The target was a GGDEF domain-containing protein from Nitrobacteraceae.

Target sequence: MNDLHAWLSQQHHGLRTFRTFQQKLETLGRDDPAQRGLCRLLSGLVGSYIEAFDEAPLPVEIAEGAYHRLLTLVESIDLNADAHRRLADINRVAESRLWR

Starting nanobody (VHH), numbered sequentially along the chain: EVQLVESGGRLVRTGGSLRLSCAASGFTSSIEIIGWFRQAPGKEREVVAAIYIGYDATWHADFVKGRFTISRDNAKNTVYLQMNSLKPEDTAVYYCAANPRPPGFKASKIDYWGQGTQVTVSS

Predicted structure:
Amino acid sequence: MNDLHAWLSQQHHGLRTFRTFQQKLETLGRDDPAQRGLCRLLSGLVGSYIEAFDEAPLPVEIAEGAYHRLLTLVESIDLNADAHRRLADINRVAESRLWR
Amino acid sequence: EVQLVESGGRLVRTGGSLRLSCAASGFTSSIEIIGWFRQAPGKEREVVAAIYIGYDATWHADFVKGRFTISRDNAKNTVYLQMNSLKPEDTAVYYCAANPRPPGFKASKIDYWGQGTQVTVSS
Repeated sequence: MNDLHAWLSQQHHGLRTFRTFQQKLETLGRDDPAQRGLCRLLSGLVGSYIEAFDEAPLPVEIAEGAYHRLLTLVESIDLNADAHRRLADINRVAESRLWR
Repeated sequence: EVQLVESGGRLVRTGGSLRLSCAASGFTSSIEIIGWFRQAPGKEREVVAAIYIGYDATWHADFVKGRFTISRDNAKNTVYLQMNSLKPEDTAVYYCAANPRPPGFKASKIDYWGQGTQVTVSS
């Protein structure tokens, strides 16, 4: 997750960034059982944003907001957390939206 | 239920200007996105411009950027499309469209359509 955050922090705010991030999540979740649940939830969150704006109007304000929300969310996740903190991170992702 | 009524479509010459209006009525407080699509003969409907009301954010397609401007009058529940520097390829039926909330503003997901207004640009 820290490598994903570092990569994400250097990207453009367009939908291509979100598609690439989703691909990286799929790889990470496949290769690491401990992170698989978080990766699937994050992939779903990112996927709903992509579906909403793919081939649709995407104002700069919404794109910038979605990027910063995703970046902040990824930064907040603790990959070394115990089960209690892991559940809190999962629930925080589950209640998140990248746009209003 | 929301009703959308377009007006203002007519014949204009190349280089001319035209303003389209879309009056919204009914349960309009539920609308989160409103804007304009167009459909030329034999082509698919394509989005022209949109307003995301909660963000007060506008968007214009690249093919109209600098020529068309979307705007909204909250007091009248009316959305406008100011069309300048019109070209023959702008000839189409223009539709007002609205959604109560995201997901995105694309033809397959629009909840409310107007009847359409014909814009014809002659050489």

All structures and binding effects described here were predicted, and none were measured.

## Candidate 1: A57G/K106R

Here A57G/K106R sharply lowered predicted binding relative to the starting design, which remained the template. The binder's A57, in CDR2, had rested against target P59 and E61. Its K106, in CDR3, had touched target A56 and hydrogen-bonded to the backbone of D54. The candidate could not be placed reliably on the target. Glycine may have removed useful packing and loosened the loop, or arginine may have fitted poorly, but the pair did not separate these effects.

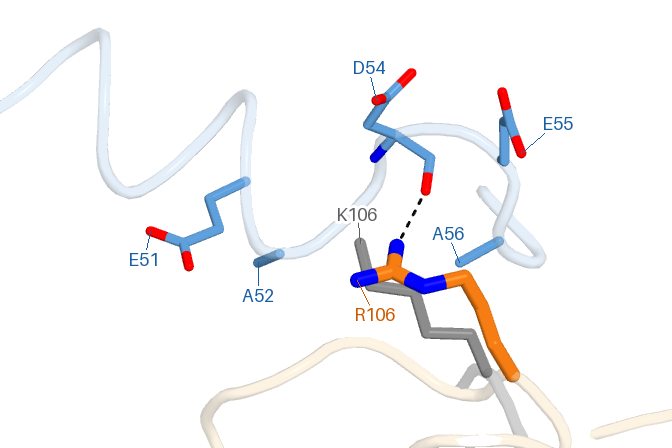
K106R near target E51, A52, D54, E55 and A56, with the old side chain in gray, the new one in orange and target residues in blue. Each close-up shows one of several predicted models, with close polar atoms joined by dashes; some don't hold up in repeat predictions, and the text doesn't count them.

## Candidate 2: R101G

Grafting R101G onto the template left its predicted grip on the target about the same. Neither residue at this CDR3 position made a lasting contact with the target, which suggested that the long, charged side chain contributed little to binding. The change was not kept.

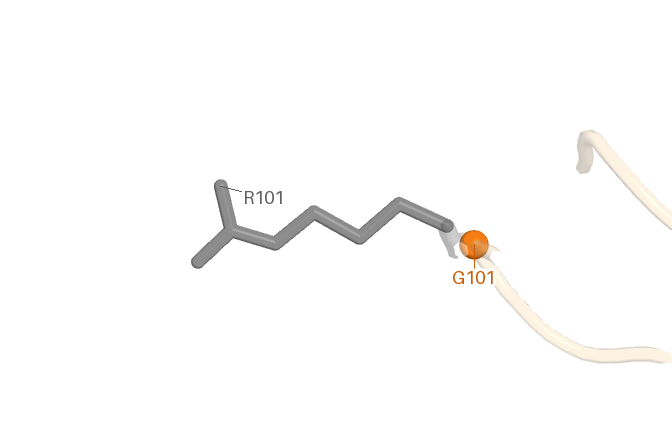
R101G, with no target residue close enough to be drawn.

## Candidate 3: Y52F/A57V

The paired CDR2 changes Y52F/A57V were predicted to enhance binding. Like the tyrosine before it, binder F52 lay against target P57, P59 and I62, but it lacked the hydroxyl's hydrogen bond to the P57 backbone and no longer touched F53. Binder V57 kept the alanine's contacts with target P59 and E61. Elsewhere, binder A50 parted from target P57, and binder W59 from target L58.

These losses did not explain the gain. Valine may have filled its space more snugly, though neither change was tested alone. The candidate became the template.

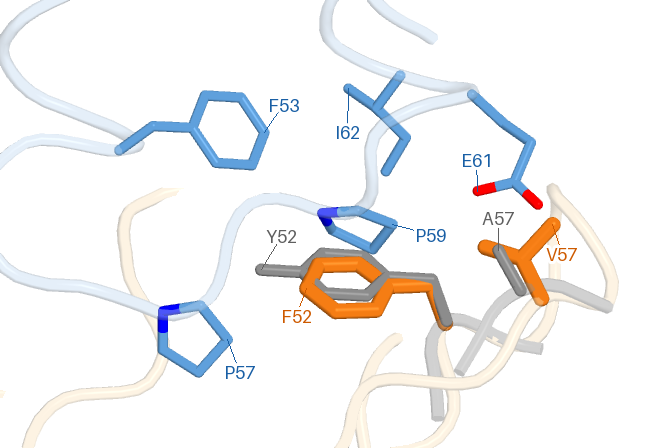
Y52F/A57V beside target F53, P57, P59, E61 and I62.

## Candidate 4: K109R

According to the model, K109R probably did not alter affinity for the target. Lysine and arginine at this CDR3 position both formed a salt bridge with target E51, so either positive group appeared to serve. The template kept K109.

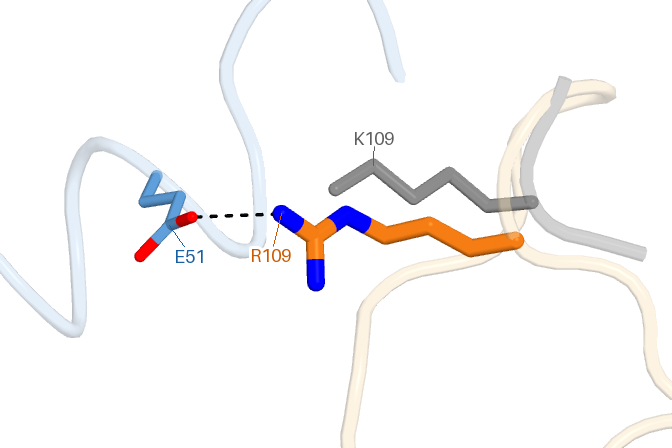
K109R beside target E51.

## Candidate 5: E32W/V57K

With E32W/V57K in the binder, the complex was expected to be far less stable. Binder E32, in CDR1, had made no consistent target contact, whereas V57 had sat against target P59 and E61. No dependable binding arrangement emerged for the candidate. Although lysine might have paired with the glutamate, it may have been too long or polar for the valine's space. The bulky tryptophan could also have been responsible, and both changes were discarded.

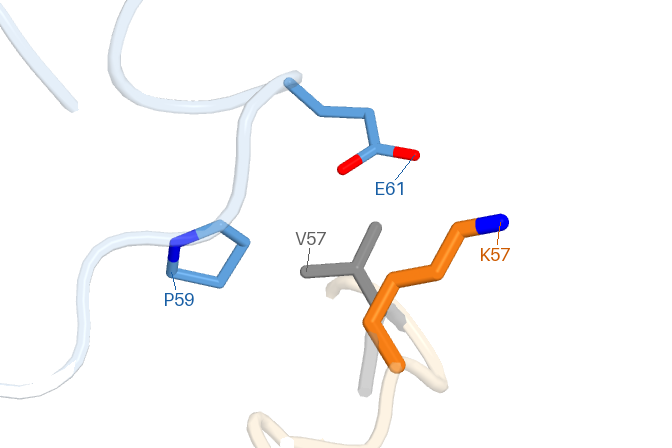
V57K near target P59 and E61.

## Candidate 6: G104W

The G104W variant was dropped, as it was predicted to bind much worse. The backbone of binder G104, in CDR3, had hydrogen-bonded to the backbone of target A52, and with tryptophan there the model found no convincing fit. Such a close approach probably left little room for a large ring system. The loop may also have relied on backbone angles that glycine adopts most easily.

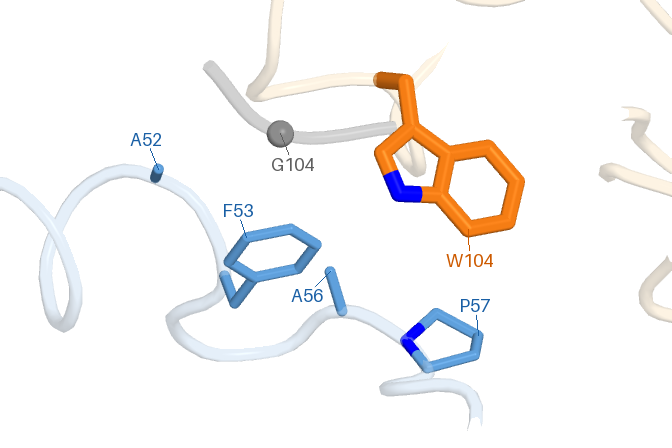
G104W near target A52, F53, A56 and P57.

## Candidate 7: F52M/V57Y

Here F52M/V57Y greatly lowered computed binding. Binder F52 had covered target P57, P59 and I62, with binder V57 alongside on target P59 and E61. The new complex was too uncertain for its contacts to be read. Methionine lacked the flat face that suits proline rings, and tyrosine may have crowded the valine's site. Either could have done the damage, and the template stayed as it was.

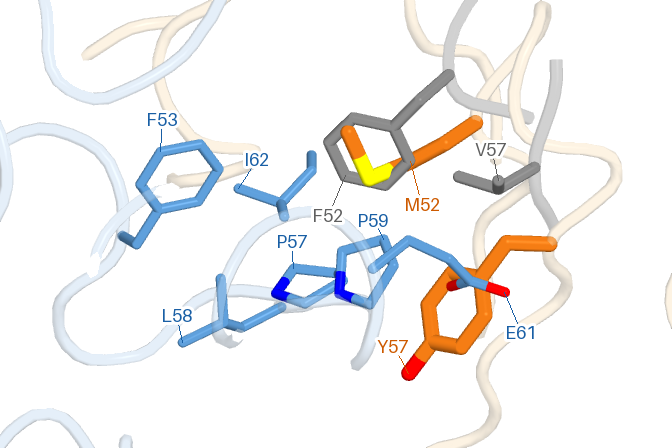
F52M/V57Y near target F53, P57, L58, P59, E61 and I62.

## Candidate 8: F52V/Y55I

Introducing F52V/Y55I into the template severely loosened its predicted hold on the target. Binder F52 had lain on the target's P57, P59 and I62, while binder Y55 had touched target I62 and R100 and hydrogen-bonded to the R100 backbone. The candidate had no trustworthy bound orientation. Two shorter, branched side chains probably could not cover what these CDR2 rings had covered, although the share of each was unknown. Neither was retained.

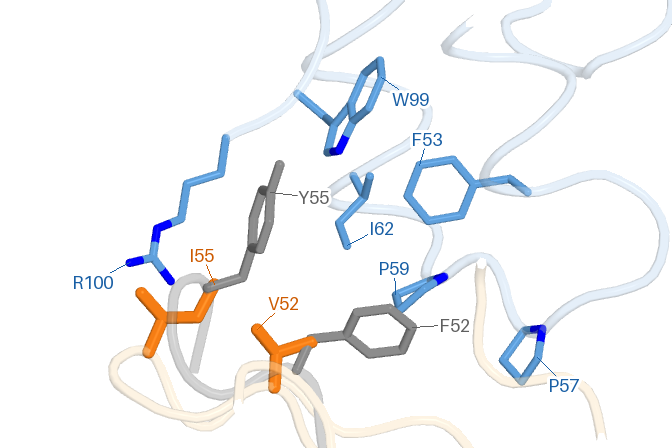
F52V/Y55I laid onto the template's pose, with target F53, P57, P59, I62, W99 and R100.

## Candidate 9: F105T

For F105T, the prediction was a large reduction in binding. Threonine at this CDR3 position still touched target P57, as phenylalanine had. The neighboring binder residue K106, however, lost its hydrogen bond to the backbone of target D54 and came to rest against E55. The small, polar, branched residue may have supported the loop less well, disturbing a neighbor while keeping its own contact. The template kept F105.

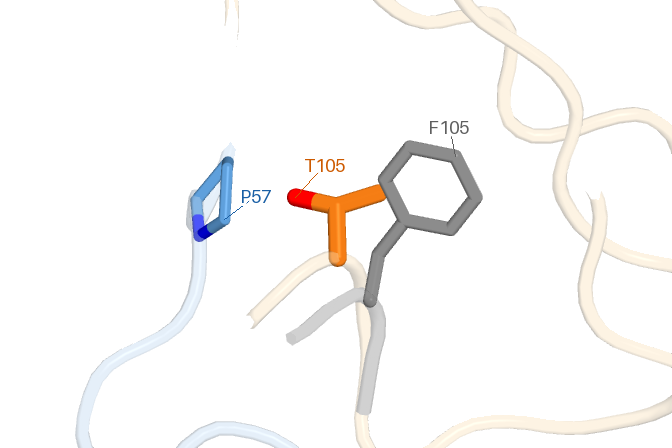
F105T beside target P57.

## Candidate 10: W59F/K106R

The model indicated that W59F/K106R probably lowered affinity. In CDR2, binder W59 had spanned target P57 and P59, but the smaller phenylalanine reached only P57. Binder R106 kept the hydrogen bond to the target's D54 backbone, added one to the E51 backbone, and leaned on E55 instead of A56. Reduced coverage of the prolines may have outweighed the added bond, though arginine could have carried its own cost. The pair was set aside.

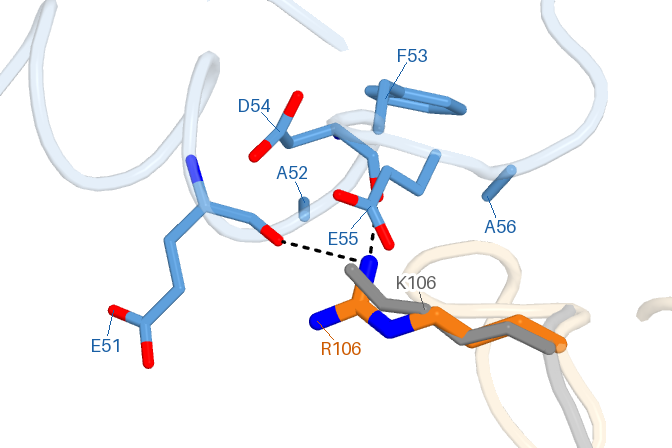
K106R with the target stretch from E51 to A56.

## Candidate 11: Y55L

Once the binder acquired Y55L, the modelled complex was less stable. Leucine preserved the contact with target I62 but lost both the packing against R100 and the hydrogen bond to its backbone. A new contact between binder F52 and target F53 apparently did not compensate. Tyrosine's reach and hydroxyl seemed to offer more than hydrophobicity alone, and Y55 stayed in the template.

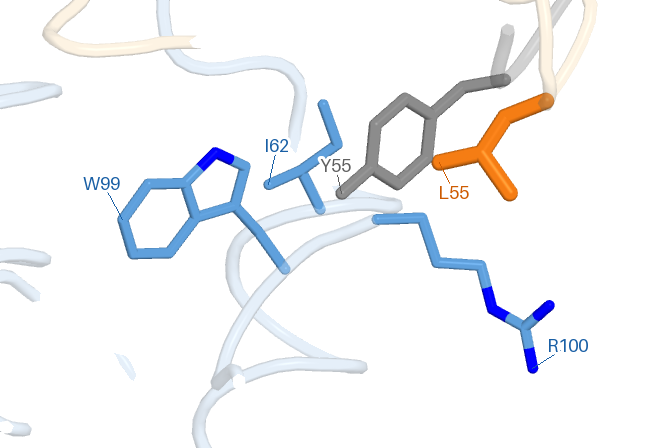
Y55L near target I62, W99 and R100.

## Candidate 12: V57F

The V57F variant was rejected, with far weaker predicted binding. Valine had fitted against target P59 and E61, whereas phenylalanine left the binder without a well-defined position on the target. Because this change came alone and kept the site nonpolar, it pointed to a limit on size or shape. The same limit could have contributed to the earlier results with lysine and tyrosine.

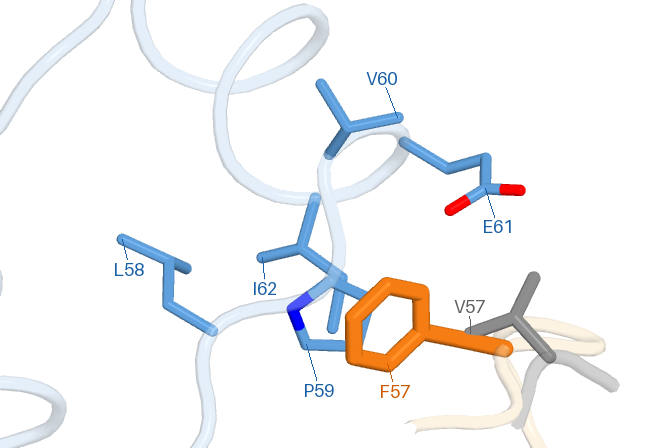
V57F laid onto the template's pose, with target L58, P59, V60, E61 and I62.

## Candidate 13: P102T

Here P102T raised predicted binding. In CDR3, the binder's proline had packed against target W99, while threonine only grazed A52 and W99. The gains lay elsewhere: binder P103 settled against target F53 and W99, and binder E32 formed a salt bridge with target R97. Binder G104 lost its backbone hydrogen bond to target A52. Removing the proline's constraint may have let the loop seat itself more favorably. The candidate became the template, now carrying Y52F/A57V/P102T.

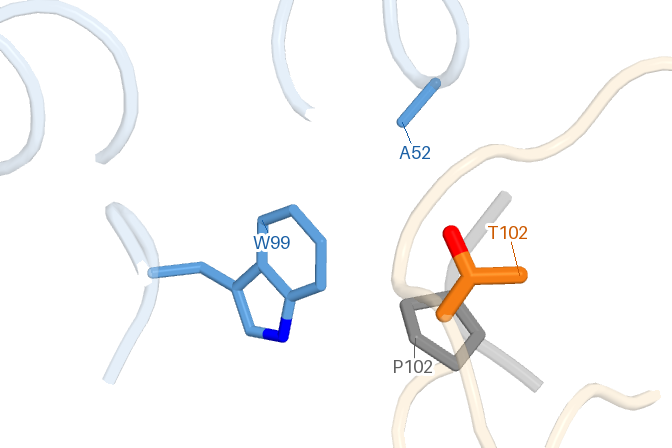
P102T near target A52 and W99.

## Candidate 14: I33V/P100V

Adding I33V/P100V to the template improved its computed grip on the target. Neither binder position, 33 in CDR1 or 100 in CDR3, held a steady target contact before or after. Nevertheless, binder Y55 gained a contact with target E61, and binder T102 now packed against target W99. The benefit was probably indirect, arising through loop shape, and could not be assigned to either change alone. Both were carried forward.

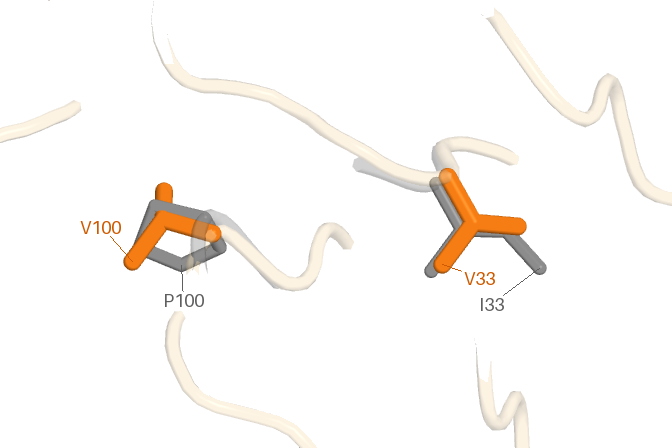
I33V/P100V, with no target residue near enough to be shown.

## Candidate 15: F52N

F52N was predicted to reduce binding greatly. Asparagine still touched target P57 and P59 but lost I62, and the binder shifted on the target. Binder E32 switched its salt bridge from target R97 to R100, and binder G54 lost its backbone hydrogen bond to that same R100. The binder's framework residue V47 moved from target P57 to E55, while its V33 met P57. A small polar amide seemed a poor substitute for a ring on this nonpolar patch, and F52 was retained.

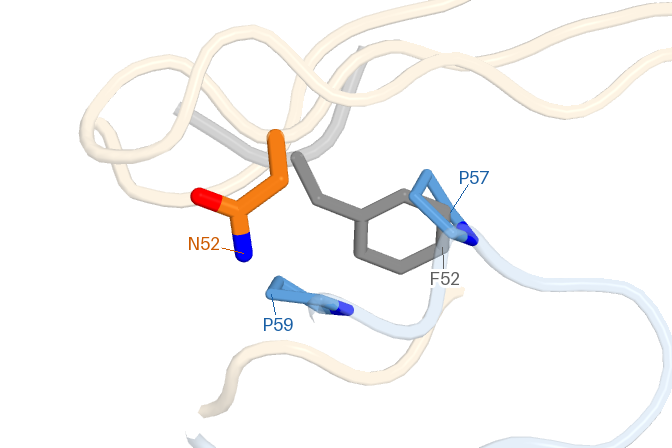
F52N beside target P57 and P59, with the old binder laid onto the new pose.

## Candidate 16: F105M

By the model's estimate, F105M probably left affinity unaltered. In the current template, binder F105 only brushed target A52, A56 and P57, and methionine packed against P57. Together with the threonine result on an earlier template, this suggested that the position needed a sizeable nonpolar side chain, though not necessarily an aromatic one. The change was not adopted.

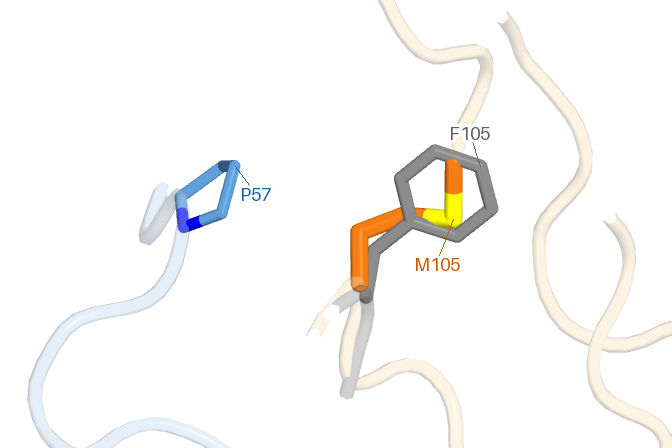
F105M beside target P57.

## Candidate 17: E32Q/T102V

With E32Q/T102V, the complex was expected to be about as stable as before. Binder Q32 gave up the salt bridge to target R97 and only skimmed R97, W99 and R100. Binder V102 kept the contact with target W99 and added one with A52. Extra nonpolar packing may have offset the lost charge pair, or both effects may have been small. The template was unchanged.

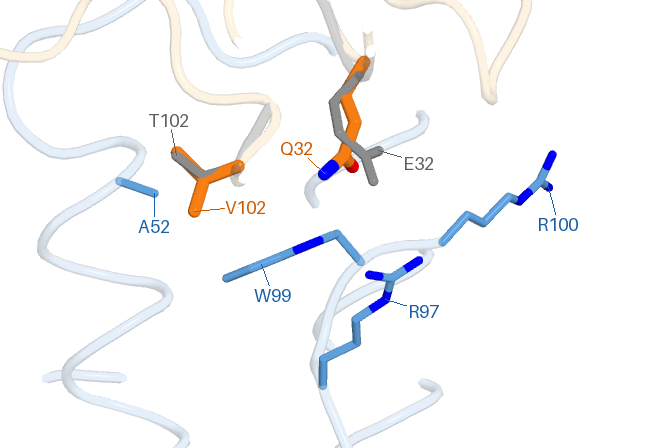
E32Q/T102V near target A52, R97, W99 and R100.

## The resulting design

Candidate 14 was the best design overall. It carried I33V/Y52F/A57V/P100V/P102T, had a confidently modelled interface and was predicted to bind far better than the starting nanobody.

Final sequence: EVQLVESGGRLVRTGGSLRLSCAASGFTSSIEVIGWFRQAPGKEREVVAAIFIGYDVTWHADFVKGRFTISRDNAKNTVYLQMNSLKPEDTAVYYCAANVRTPGFKASKIDYWGQGTQVTVSS

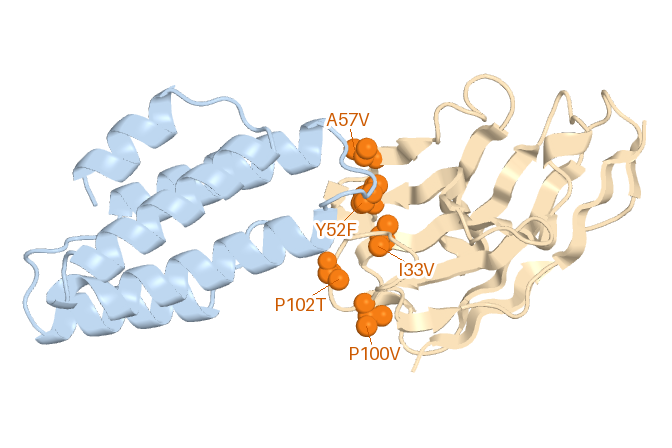
The whole final complex, with the target in pale blue, the binder in pale orange and side chains that differ from the start as orange spheres.

## What the predictions favored

The predictions favored a binder whose CDR2 covered the target's nonpolar P57, P59 and I62. This meant phenylalanine at binder position 52 and a compact residue such as valine at 57, accompanied by W59 and framework V47. Tyrosine suited binder position 55, where it reached target E61, I62 and R100 and, like the binder's G54 backbone, hydrogen-bonded to R100.

In CDR3, they favored threonine over proline at 102, with valine tolerated alongside E32Q, and binder P103 lying against target F53 and W99. Position 105 accepted phenylalanine or methionine. Binder K106 bonded to the backbone of target E51 and D54, and either lysine or arginine at 109 paired with target E51. The salt bridge from binder E32 to target R97 appeared dispensable, at least with T102V present, while I33V/P100V helped without direct contact.

The predictions argued against asparagine at binder position 52, leucine at 55, large rings at 57 or 104, and threonine at 105. Other replacements at 52, 55 and 57, as well as W59F and K106R, fared poorly but were tested only in pairs. Overall, the favored binder kept aromatic rings on the target's prolines and small side chains where the two proteins came close.